# Antibody design against a DsrE family protein

The antibody Fv covered a patch of helices and loops on a DsrE family protein from Verrucomicrobiota, where a largely nonpolar stretch lay beside charged and polar side chains. Every structure and binding outcome described here was computed, not measured.

Target sequence: MKNAIIILSDPRAGSDEATSRLLNALAFADECQRNADELEIVFAGTGTRWPQELAKPTHPAHTRYSALREHVRGASRSCAVRNDAVPGLEAVGVPLIADNLVPGSQGVASLRRYVADGWHVTTF

Starting design: VH: EVQLQQSGPGLVKPSQTLSLTCAISGDSVDSTRASWNWIRQSPSRGLEWLGRTFYIDEWVNDYAVSVKSRITINPDTSKNQFSLQLNSVTPEDTAVYYCARSDSDGRTSPGRFAFDVWGQGTMVTVSS VL: QAVVTQPASVSGSPGQSITISCTGTSSNSWRFNYVSWYQQHPGKAPKLIIYEAKKRPSGISYRFSGSKSGNTASLTISGLQAEDEANYYCSSGGFKISFGGGTKVTVL

Predicted complex (target, then binder):
Amino acid sequence: MKNAIIILSDPRAGSDEATSRLLNALAFADECQRNADELEIVFAGTGTRWPQELAKPTHPAHTRYSALREHVRGASRSCAVRNDAVPGLEAVGVPLIADNLVPGSQGVASLRRYVADGWHVTTF
Amino acid sequence: EVQLQQSGPGLVKPSQTLSLTCAISGDSVDSTRASWNWIRQSPSRGLEWLGRTFYIDEWVNDYAVSVKSRITINPDTSKNQFSLQLNSVTPEDTAVYYCARSDSDGRTSPGRFAFDVWGQGTMVTVSS
Amino acid sequence: QAVVTQPASVSGSPGQSITISCTGTSSNSWRFNYVSWYQQHPGKAPKLIIYEAKKRPSGISYRFSGSKSGNTASLTISGLQAEDEANYYCSSGGFKISFGGGTKVTVL
Repeated sequence: MKNAIIILSDPRAGSDEATSRLLNALAFADECQRNADELEIVFAGTGTRWPQELAKPTHPAHTRYSALREHVRGASRSCAVRNDAVPGLEAVGVPLIADNLVPGSQGVASLRRYVADGWHVTTF
Repeated sequence: EVQLQQSGPGLVKPSQTLSLTCAISGDSVDSTRASWNWIRQSPSRGLEWLGRTFYIDEWVNDYAVSVKSRITINPDTSKNQFSLQLNSVTPEDTAVYYCARSDSDGRTSPGRFAFDVWGQGTMVTVSS
Repeated sequence: QAVVTQPASVSGSPGQSITISCTGTSSNSWRFNYVSWYQQHPGKAPKLIIYEAKKRPSGISYRFSGSKSGNTASLTISGLQAEDEANYYCSSGGFKISFGGGTKVTVL
């Protein structure tokens, strides 16, 4: 199987919902990995704020995230700019994706390309 | 001008710990824009990234899977340096070891995937 | 296991242009936005000459240029000079940084 996981939830929302969405995204990613699926993780929207937080050893999801980090493709570029996430993403080694050239933007991650290439796309 | 100066012994016996130090001038080890890396080079393996340390509100370490169980990289802010410790070495760990900076400030720095400043290198031989 | 593959050697005469390829597997095409190139003379540390596939750090000659297409990045050295004789390494981006096996450039 080919699974693309798009994480949109906001770590700054300060709610159980945002934390639950992240933890379920990581649980699904781990299940995909254990079954030898092709797996890519993309952070988009306010979700571009996650990688800096997840890289911190004191974050409760840090260990789970670290085990899956090789599957992180990157973060949507214009989303990262809009959410002041670029310095944090660069610090933690998460590349910026800009393969959907939305007019007036600095580019975003293309989700349609995953569908066109036969990937299952799941958003959190 | 940022410079990296390496130090440490060039001969280590099998099963012992390889220890190297990299001193930084012209930048700070706790710079929030930089990461501090160890890379080694051997004829059989070529260039191999080993790991890094960097500071974002707290210290973060990131290690290559191949050495993760044996490696430790430690920053030292008081001496403005960072170290490599590789436990339980074998002759396959014989290589030239480099420390390197990656910097994300966007002016002269190429970002985290490129190493813009390198130490001079330390040849480490693992032999009885 | 190199993620990227380079030719073992490339040669050219002074004043010519040469190109070194860095080719990866199909599932990692986005990593080729973050290819870096390094020059290494014998006994010296690697020196960064191209980053983000096409960009030159300050102080690197305009004779060095980079490009990419799909899963292949290329380094071109124009106006080949004797001091360009060295080993050249590419690296792919991402959390897992992989170096190519290196290309020896010989100036005839």

Numbering runs sequentially along each chain. Binder residues are marked heavy or light, and all others belong to the target. Each variant was compared with the baseline, the best design up to that point.

## CDR-H3 and the light-chain loops

The first variant combined heavy Phe113Trp + light Trp30Pro. The phenylalanine had rested on Gly93 and Pro95, and the light-chain tryptophan on Arg73 and Pro95. Predicted affinity rose, and both swaps entered the baseline. The new residues kept those contacts, with heavy Trp113 adding Val94 and light Pro30 adding Ile97, while light Lys96 gained a salt bridge to Glu70. Fuller coverage of the nonpolar stretch probably helped, though neither swap was tested alone.

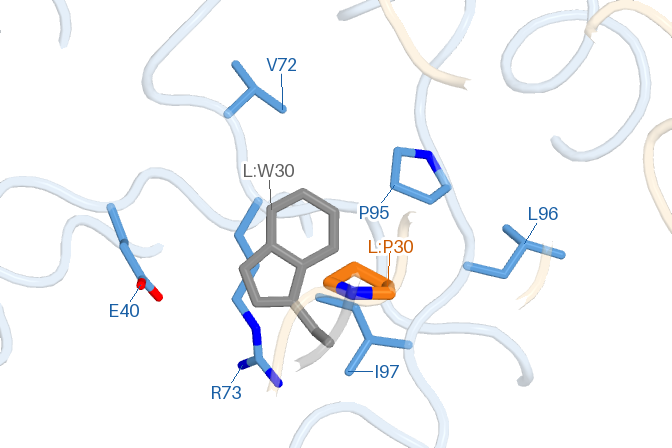
Light Trp30Pro near Arg73, Pro95 and Ile97, with the old side chain gray, the new one orange and target residues blue. These views use one predicted model apiece and draw its polar contacts as dashes; the text goes by what most predictions agree on, which may be fewer bonds.

Heavy Ser109Thr added a methyl group to a residue that only grazed Glu90. The variant was far less likely to bind, by the model, and was dropped. It could not be placed reliably on the target, so no contacts explained the loss; the branched side chain may have disturbed CDR-H3.

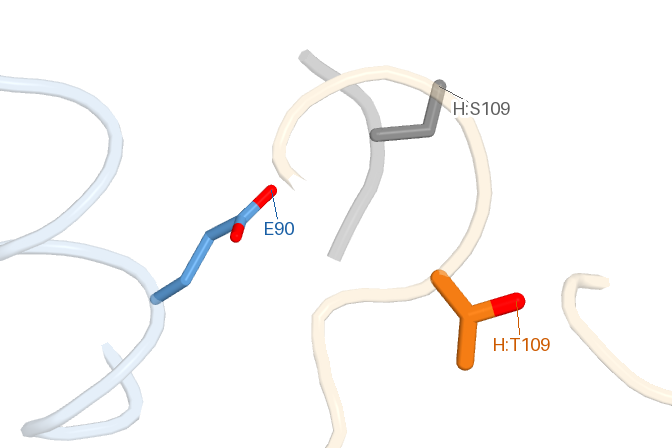
Heavy Ser109Thr near Glu90, with the variant overlaid on the baseline pose.

Light Lys96Arg changed the residue paired with Glu70. This variant was predicted to bind much more tightly and became the baseline. The salt bridge persisted, heavy Trp113 gained contact with Glu90, and light Phe95 lost Val72. Arginine's broad guanidinium group may have met the carboxylate with better geometry, although the contacts hardly explained so large a gain.

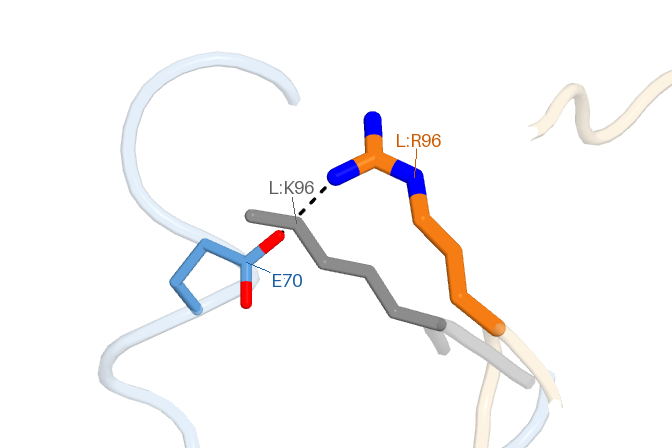
Light Lys96Arg beside Glu70.

## CDR-H2 and the light-chain loops

Heavy Ile56Glu + light Asn28Trp + light Pro30Ile replaced an isoleucine lying against Gln52, an asparagine against Arg113, and the proline against Arg73, Pro95 and Ile97. Predicted affinity fell sharply, and the baseline stood. No dependable pose emerged. The added charge, the added bulk or the loss of proline's rigidity could each have been responsible.

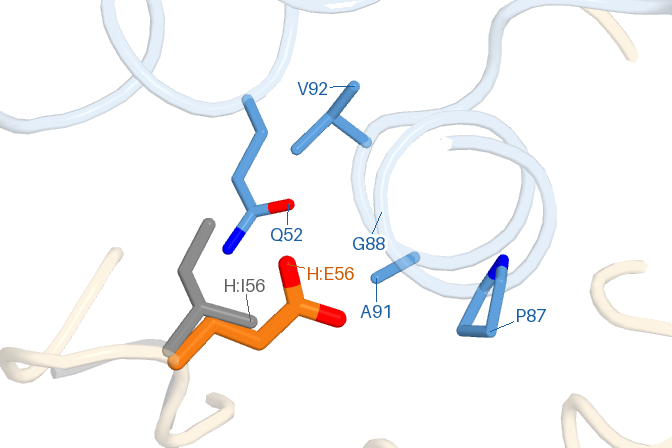
Heavy Ile56Glu near Gln52, Ala91 and Val92, overlaid on the baseline pose.

In heavy Thr32Ser + heavy Val60Ile, the threonine had made no lasting contact and the valine had touched Ala55. The prediction was essentially unchanged, and neither swap was kept. The serine stayed disengaged, while the longer isoleucine reached Lys56 as well as Ala55. Heavy Ile56 also picked up Ala91, and light Gln1 hydrogen-bonded to Glu70, but these additions apparently counted for little.

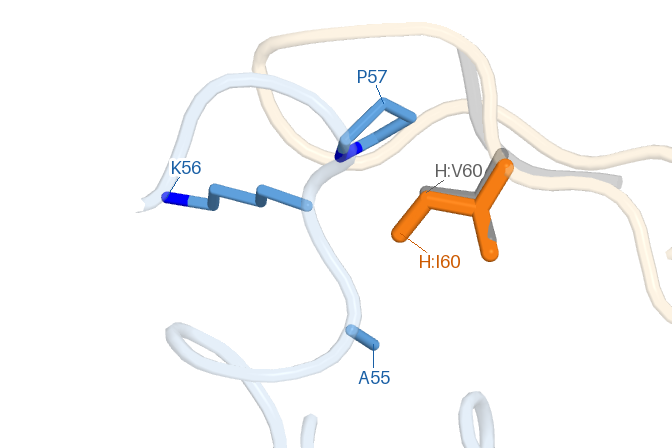
Heavy Val60Ile beside Ala55, Lys56 and Pro57.

Next came heavy Ile56Leu + light Arg31Tyr + light Phe95His. The isoleucine had touched Gln52, and the arginine had brushed Pro95. The phenylalanine had lain against Arg69, Glu70 and Gly93, with a hydrogen bond between its backbone and that of Gly93. The variant came out ahead in the prediction, and all three swaps were carried forward.

Light Tyr31 now sat against Pro95 and hydrogen-bonded to Arg69 and the Val72 backbone. Heavy Leu56 retained Gln52, and light His95 retained Arg69 and the backbone bond, while heavy Asp62 lost its salt bridge to Arg69. Replacing a positive charge near target arginines with a hydrogen-bonding ring was a plausible benefit, but this variant could not separate the three swaps.

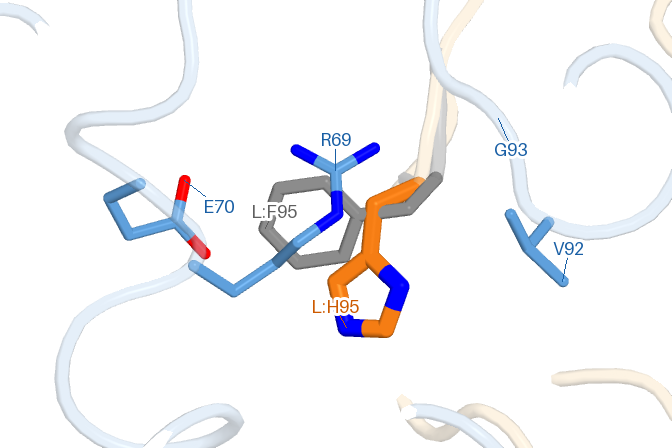
Light Phe95His among Arg69, Glu70, Val92 and Gly93.

## CDR-L1 and the CDR-H3 contacts around Glu90

Light Tyr31Met exchanged the ring that linked Arg69, Val72 and Pro95 for a flexible thioether. The variant was predicted to bind far more weakly and was set aside. Methionine made neither hydrogen bond and scarcely reached Pro95; the binder shifted, and light Arg96 lost its salt bridge to Glu70. The tyrosine therefore seemed to help hold the light chain in position.

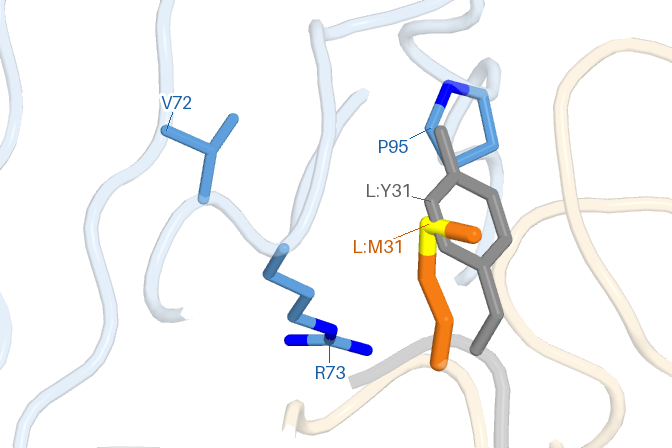
Light Tyr31Met near Val72, Arg73 and Pro95, with the baseline overlaid on the new pose.

Heavy Ser104Val + light Ser29Ile replaced two serines, the first just reaching Glu90 and the second lacking a steady target partner. The pair came out far behind in the prediction and was discarded. Neither new side chain engaged the target, yet the pose moved, light Pro30 left Ile97, and light Tyr31 lost both hydrogen bonds. This suggested an indirect disturbance of CDR-L1.

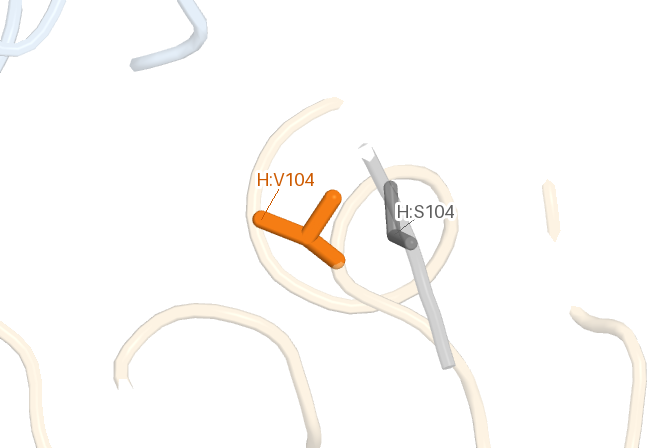
Heavy Ser104Val, with the baseline overlaid on the new pose and no target residue close enough to show.

Heavy Ser104Tyr put a large ring at the same marginal contact with Glu90. Predicted affinity held about level, so the serine stayed. Tyrosine made fuller contact with Glu90, but resting a ring against a charged side chain apparently offered little.

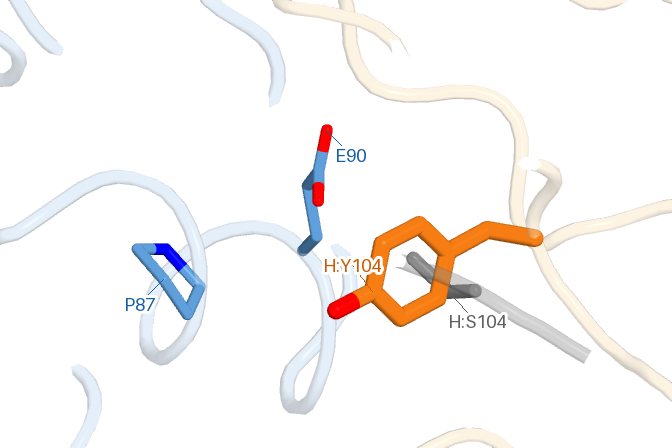
Heavy Ser104Tyr beside Pro87 and Glu90.

Heavy Ser104Val + heavy Arg112Ile changed that serine along with an arginine that had leaned on Glu90 and Ala91. By the model, the variant was about as likely to bind as the baseline, which was retained. The valine touched Ala91, the isoleucine touched Gly93, and heavy Val60 gained Ala55. Meanwhile heavy Trp113 lost its packing against Glu90 and light Tyr34 lost Pro95, so gains and losses may have cancelled. Tolerance of the valine here cast suspicion on light Ser29Ile in the earlier pair.

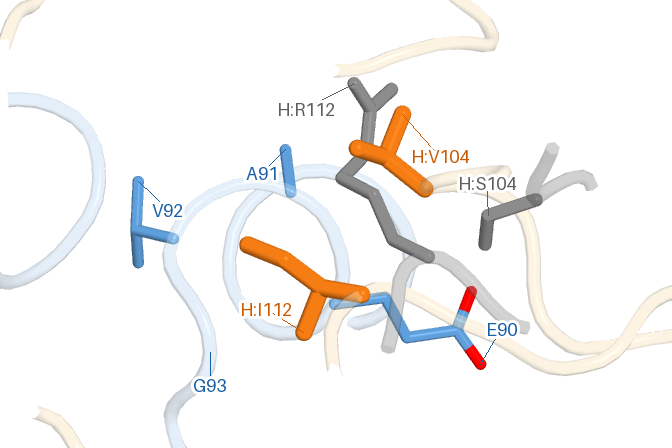
Heavy Ser104Val + heavy Arg112Ile along Glu90, Ala91, Val92 and Gly93.

Light Tyr31Glu introduced an acid in place of the ring that contacted Arg69, Val72 and Pro95. Predicted affinity fell, and the tyrosine remained. Glutamate preserved the Pro95 contact but made neither hydrogen bond and formed no salt bridge with the nearby arginines. Together with the methionine result, this suggested that the site favored a hydroxyl held at the end of a rigid ring.

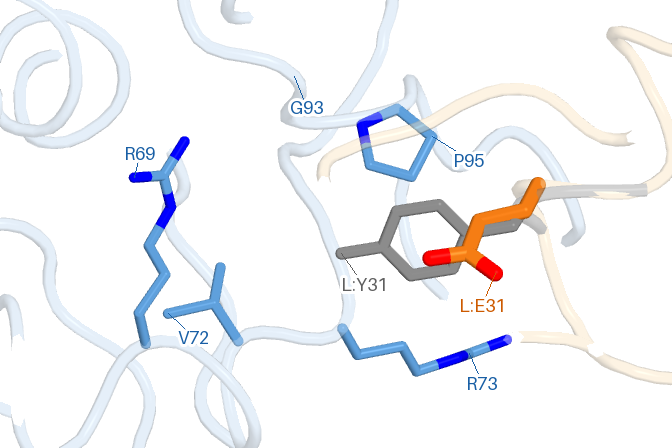
Light Tyr31Glu near Arg69, Val72, Arg73 and Pro95.

## Heavy-chain contacts and neighboring loop positions

Heavy Phe54Pro replaced the aromatic ring covering Ala91 and Val92. Modelled affinity dropped steeply, and the swap was rejected. Proline made no stable contact and the binder moved, separating heavy Leu56 from Gln52, loosening heavy Asp57 against Lys56, and breaking the bond from light Tyr31 to Arg69. Both lost hydrophobic contact and proline's backbone constraint could have contributed.

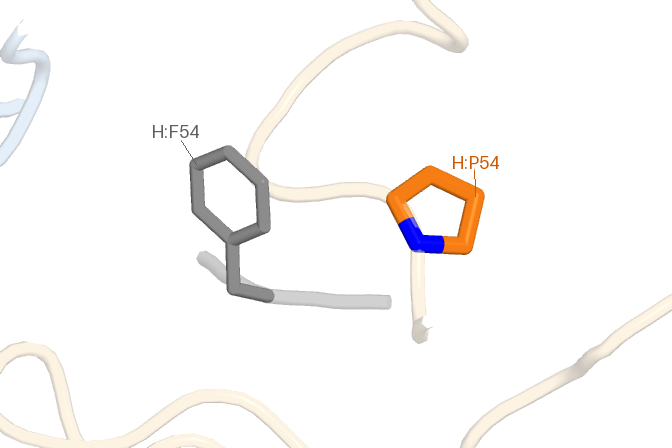
Heavy Phe54Pro, with the baseline overlaid on the new pose and no target residue within drawing range.

Heavy Phe54Pro + heavy Glu58Ser + heavy Arg112Gly took that swap further. Besides the ring on Ala91 and Val92, it replaced the arginine on Glu90 and Ala91 and a glutamate that had lain along Lys56, Pro57 and Thr58, hydrogen-bonding to the threonine's side chain and backbone. The model rated this variant much less likely to bind, leaving the baseline in place. It yielded no trustworthy pose. Since the proline had been very damaging alone, the effects of the other swaps remained unknown.

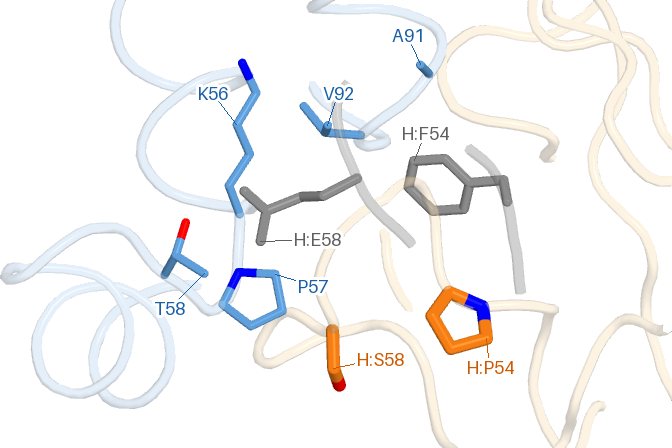
Heavy Phe54Pro + heavy Glu58Ser near Lys56, Pro57, Thr58, Ala91 and Val92, overlaid on the baseline pose.

Heavy Asp105Gly + light Ser29Ile altered two residues without persistent target contacts. The pair was predicted to bind much more weakly and was not kept. The new residues also stayed off the target, but heavy Trp113 lost its packing against Glu90 and light Tyr31 lost its bond to Arg69. Both variants containing light Ser29Ile thus broke that bond, hinting that the serine supported the shape of CDR-L1. That swap was never isolated, however, and glycine may also have loosened CDR-H3.

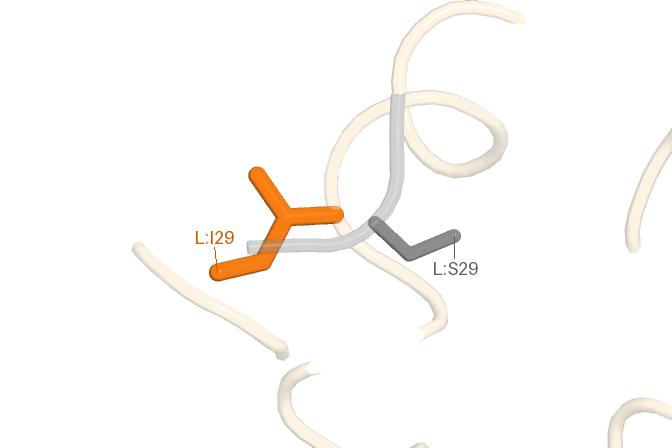
Light Ser29Ile, with no target residue near enough to appear.

## The whole interface

The best design carried heavy Ile56Leu + heavy Phe113Trp + light Trp30Pro + light Arg31Tyr + light Phe95His + light Lys96Arg. It came out far ahead of the start in the prediction, with a confidently modelled interface.

Final design: VH: EVQLQQSGPGLVKPSQTLSLTCAISGDSVDSTRASWNWIRQSPSRGLEWLGRTFYLDEWVNDYAVSVKSRITINPDTSKNQFSLQLNSVTPEDTAVYYCARSDSDGRTSPGRWAFDVWGQGTMVTVSS VL: QAVVTQPASVSGSPGQSITISCTGTSSNSPYFNYVSWYQQHPGKAPKLIIYEAKKRPSGISYRFSGSKSGNTASLTISGLQAEDEANYYCSSGGHRISFGGGTKVTVL

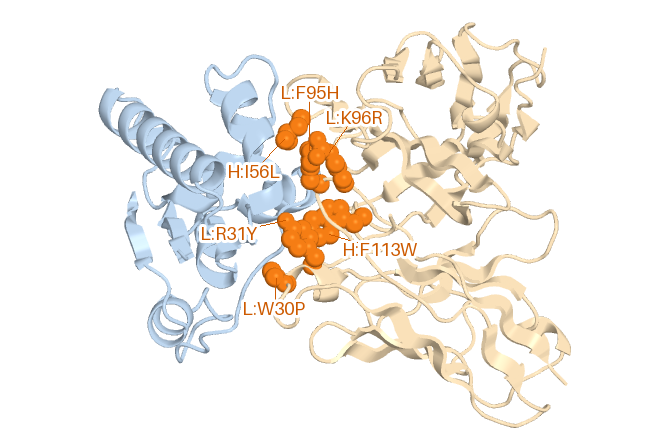
The final complex, with the target pale blue, the binder pale orange and side chains that differ from the start as orange spheres.

The predictions favored ring-shaped side chains over the stretch from Ala91 to Ile97: heavy Phe54 on Ala91 and Val92, heavy Trp113 across Gly93 to Pro95, and light Pro30 and light Tyr34 around Pro95. Beside that stretch, single swaps supported tyrosine at light 31, bonded to Arg69 and the Val72 backbone, and arginine at light 96, paired with Glu70. The acidic heavy Asp57 and heavy Glu58 held the Lys56 to Thr58 loop, though neither was tested alone.

Extra contacts at heavy 60 and heavy 104 brought no evident predicted gain. The predictions disfavored proline at heavy 54, methionine or glutamate at light 31, threonine at heavy 109, and both combinations containing isoleucine at light 29. They therefore argued for caution even at small loop residues that hardly met the target.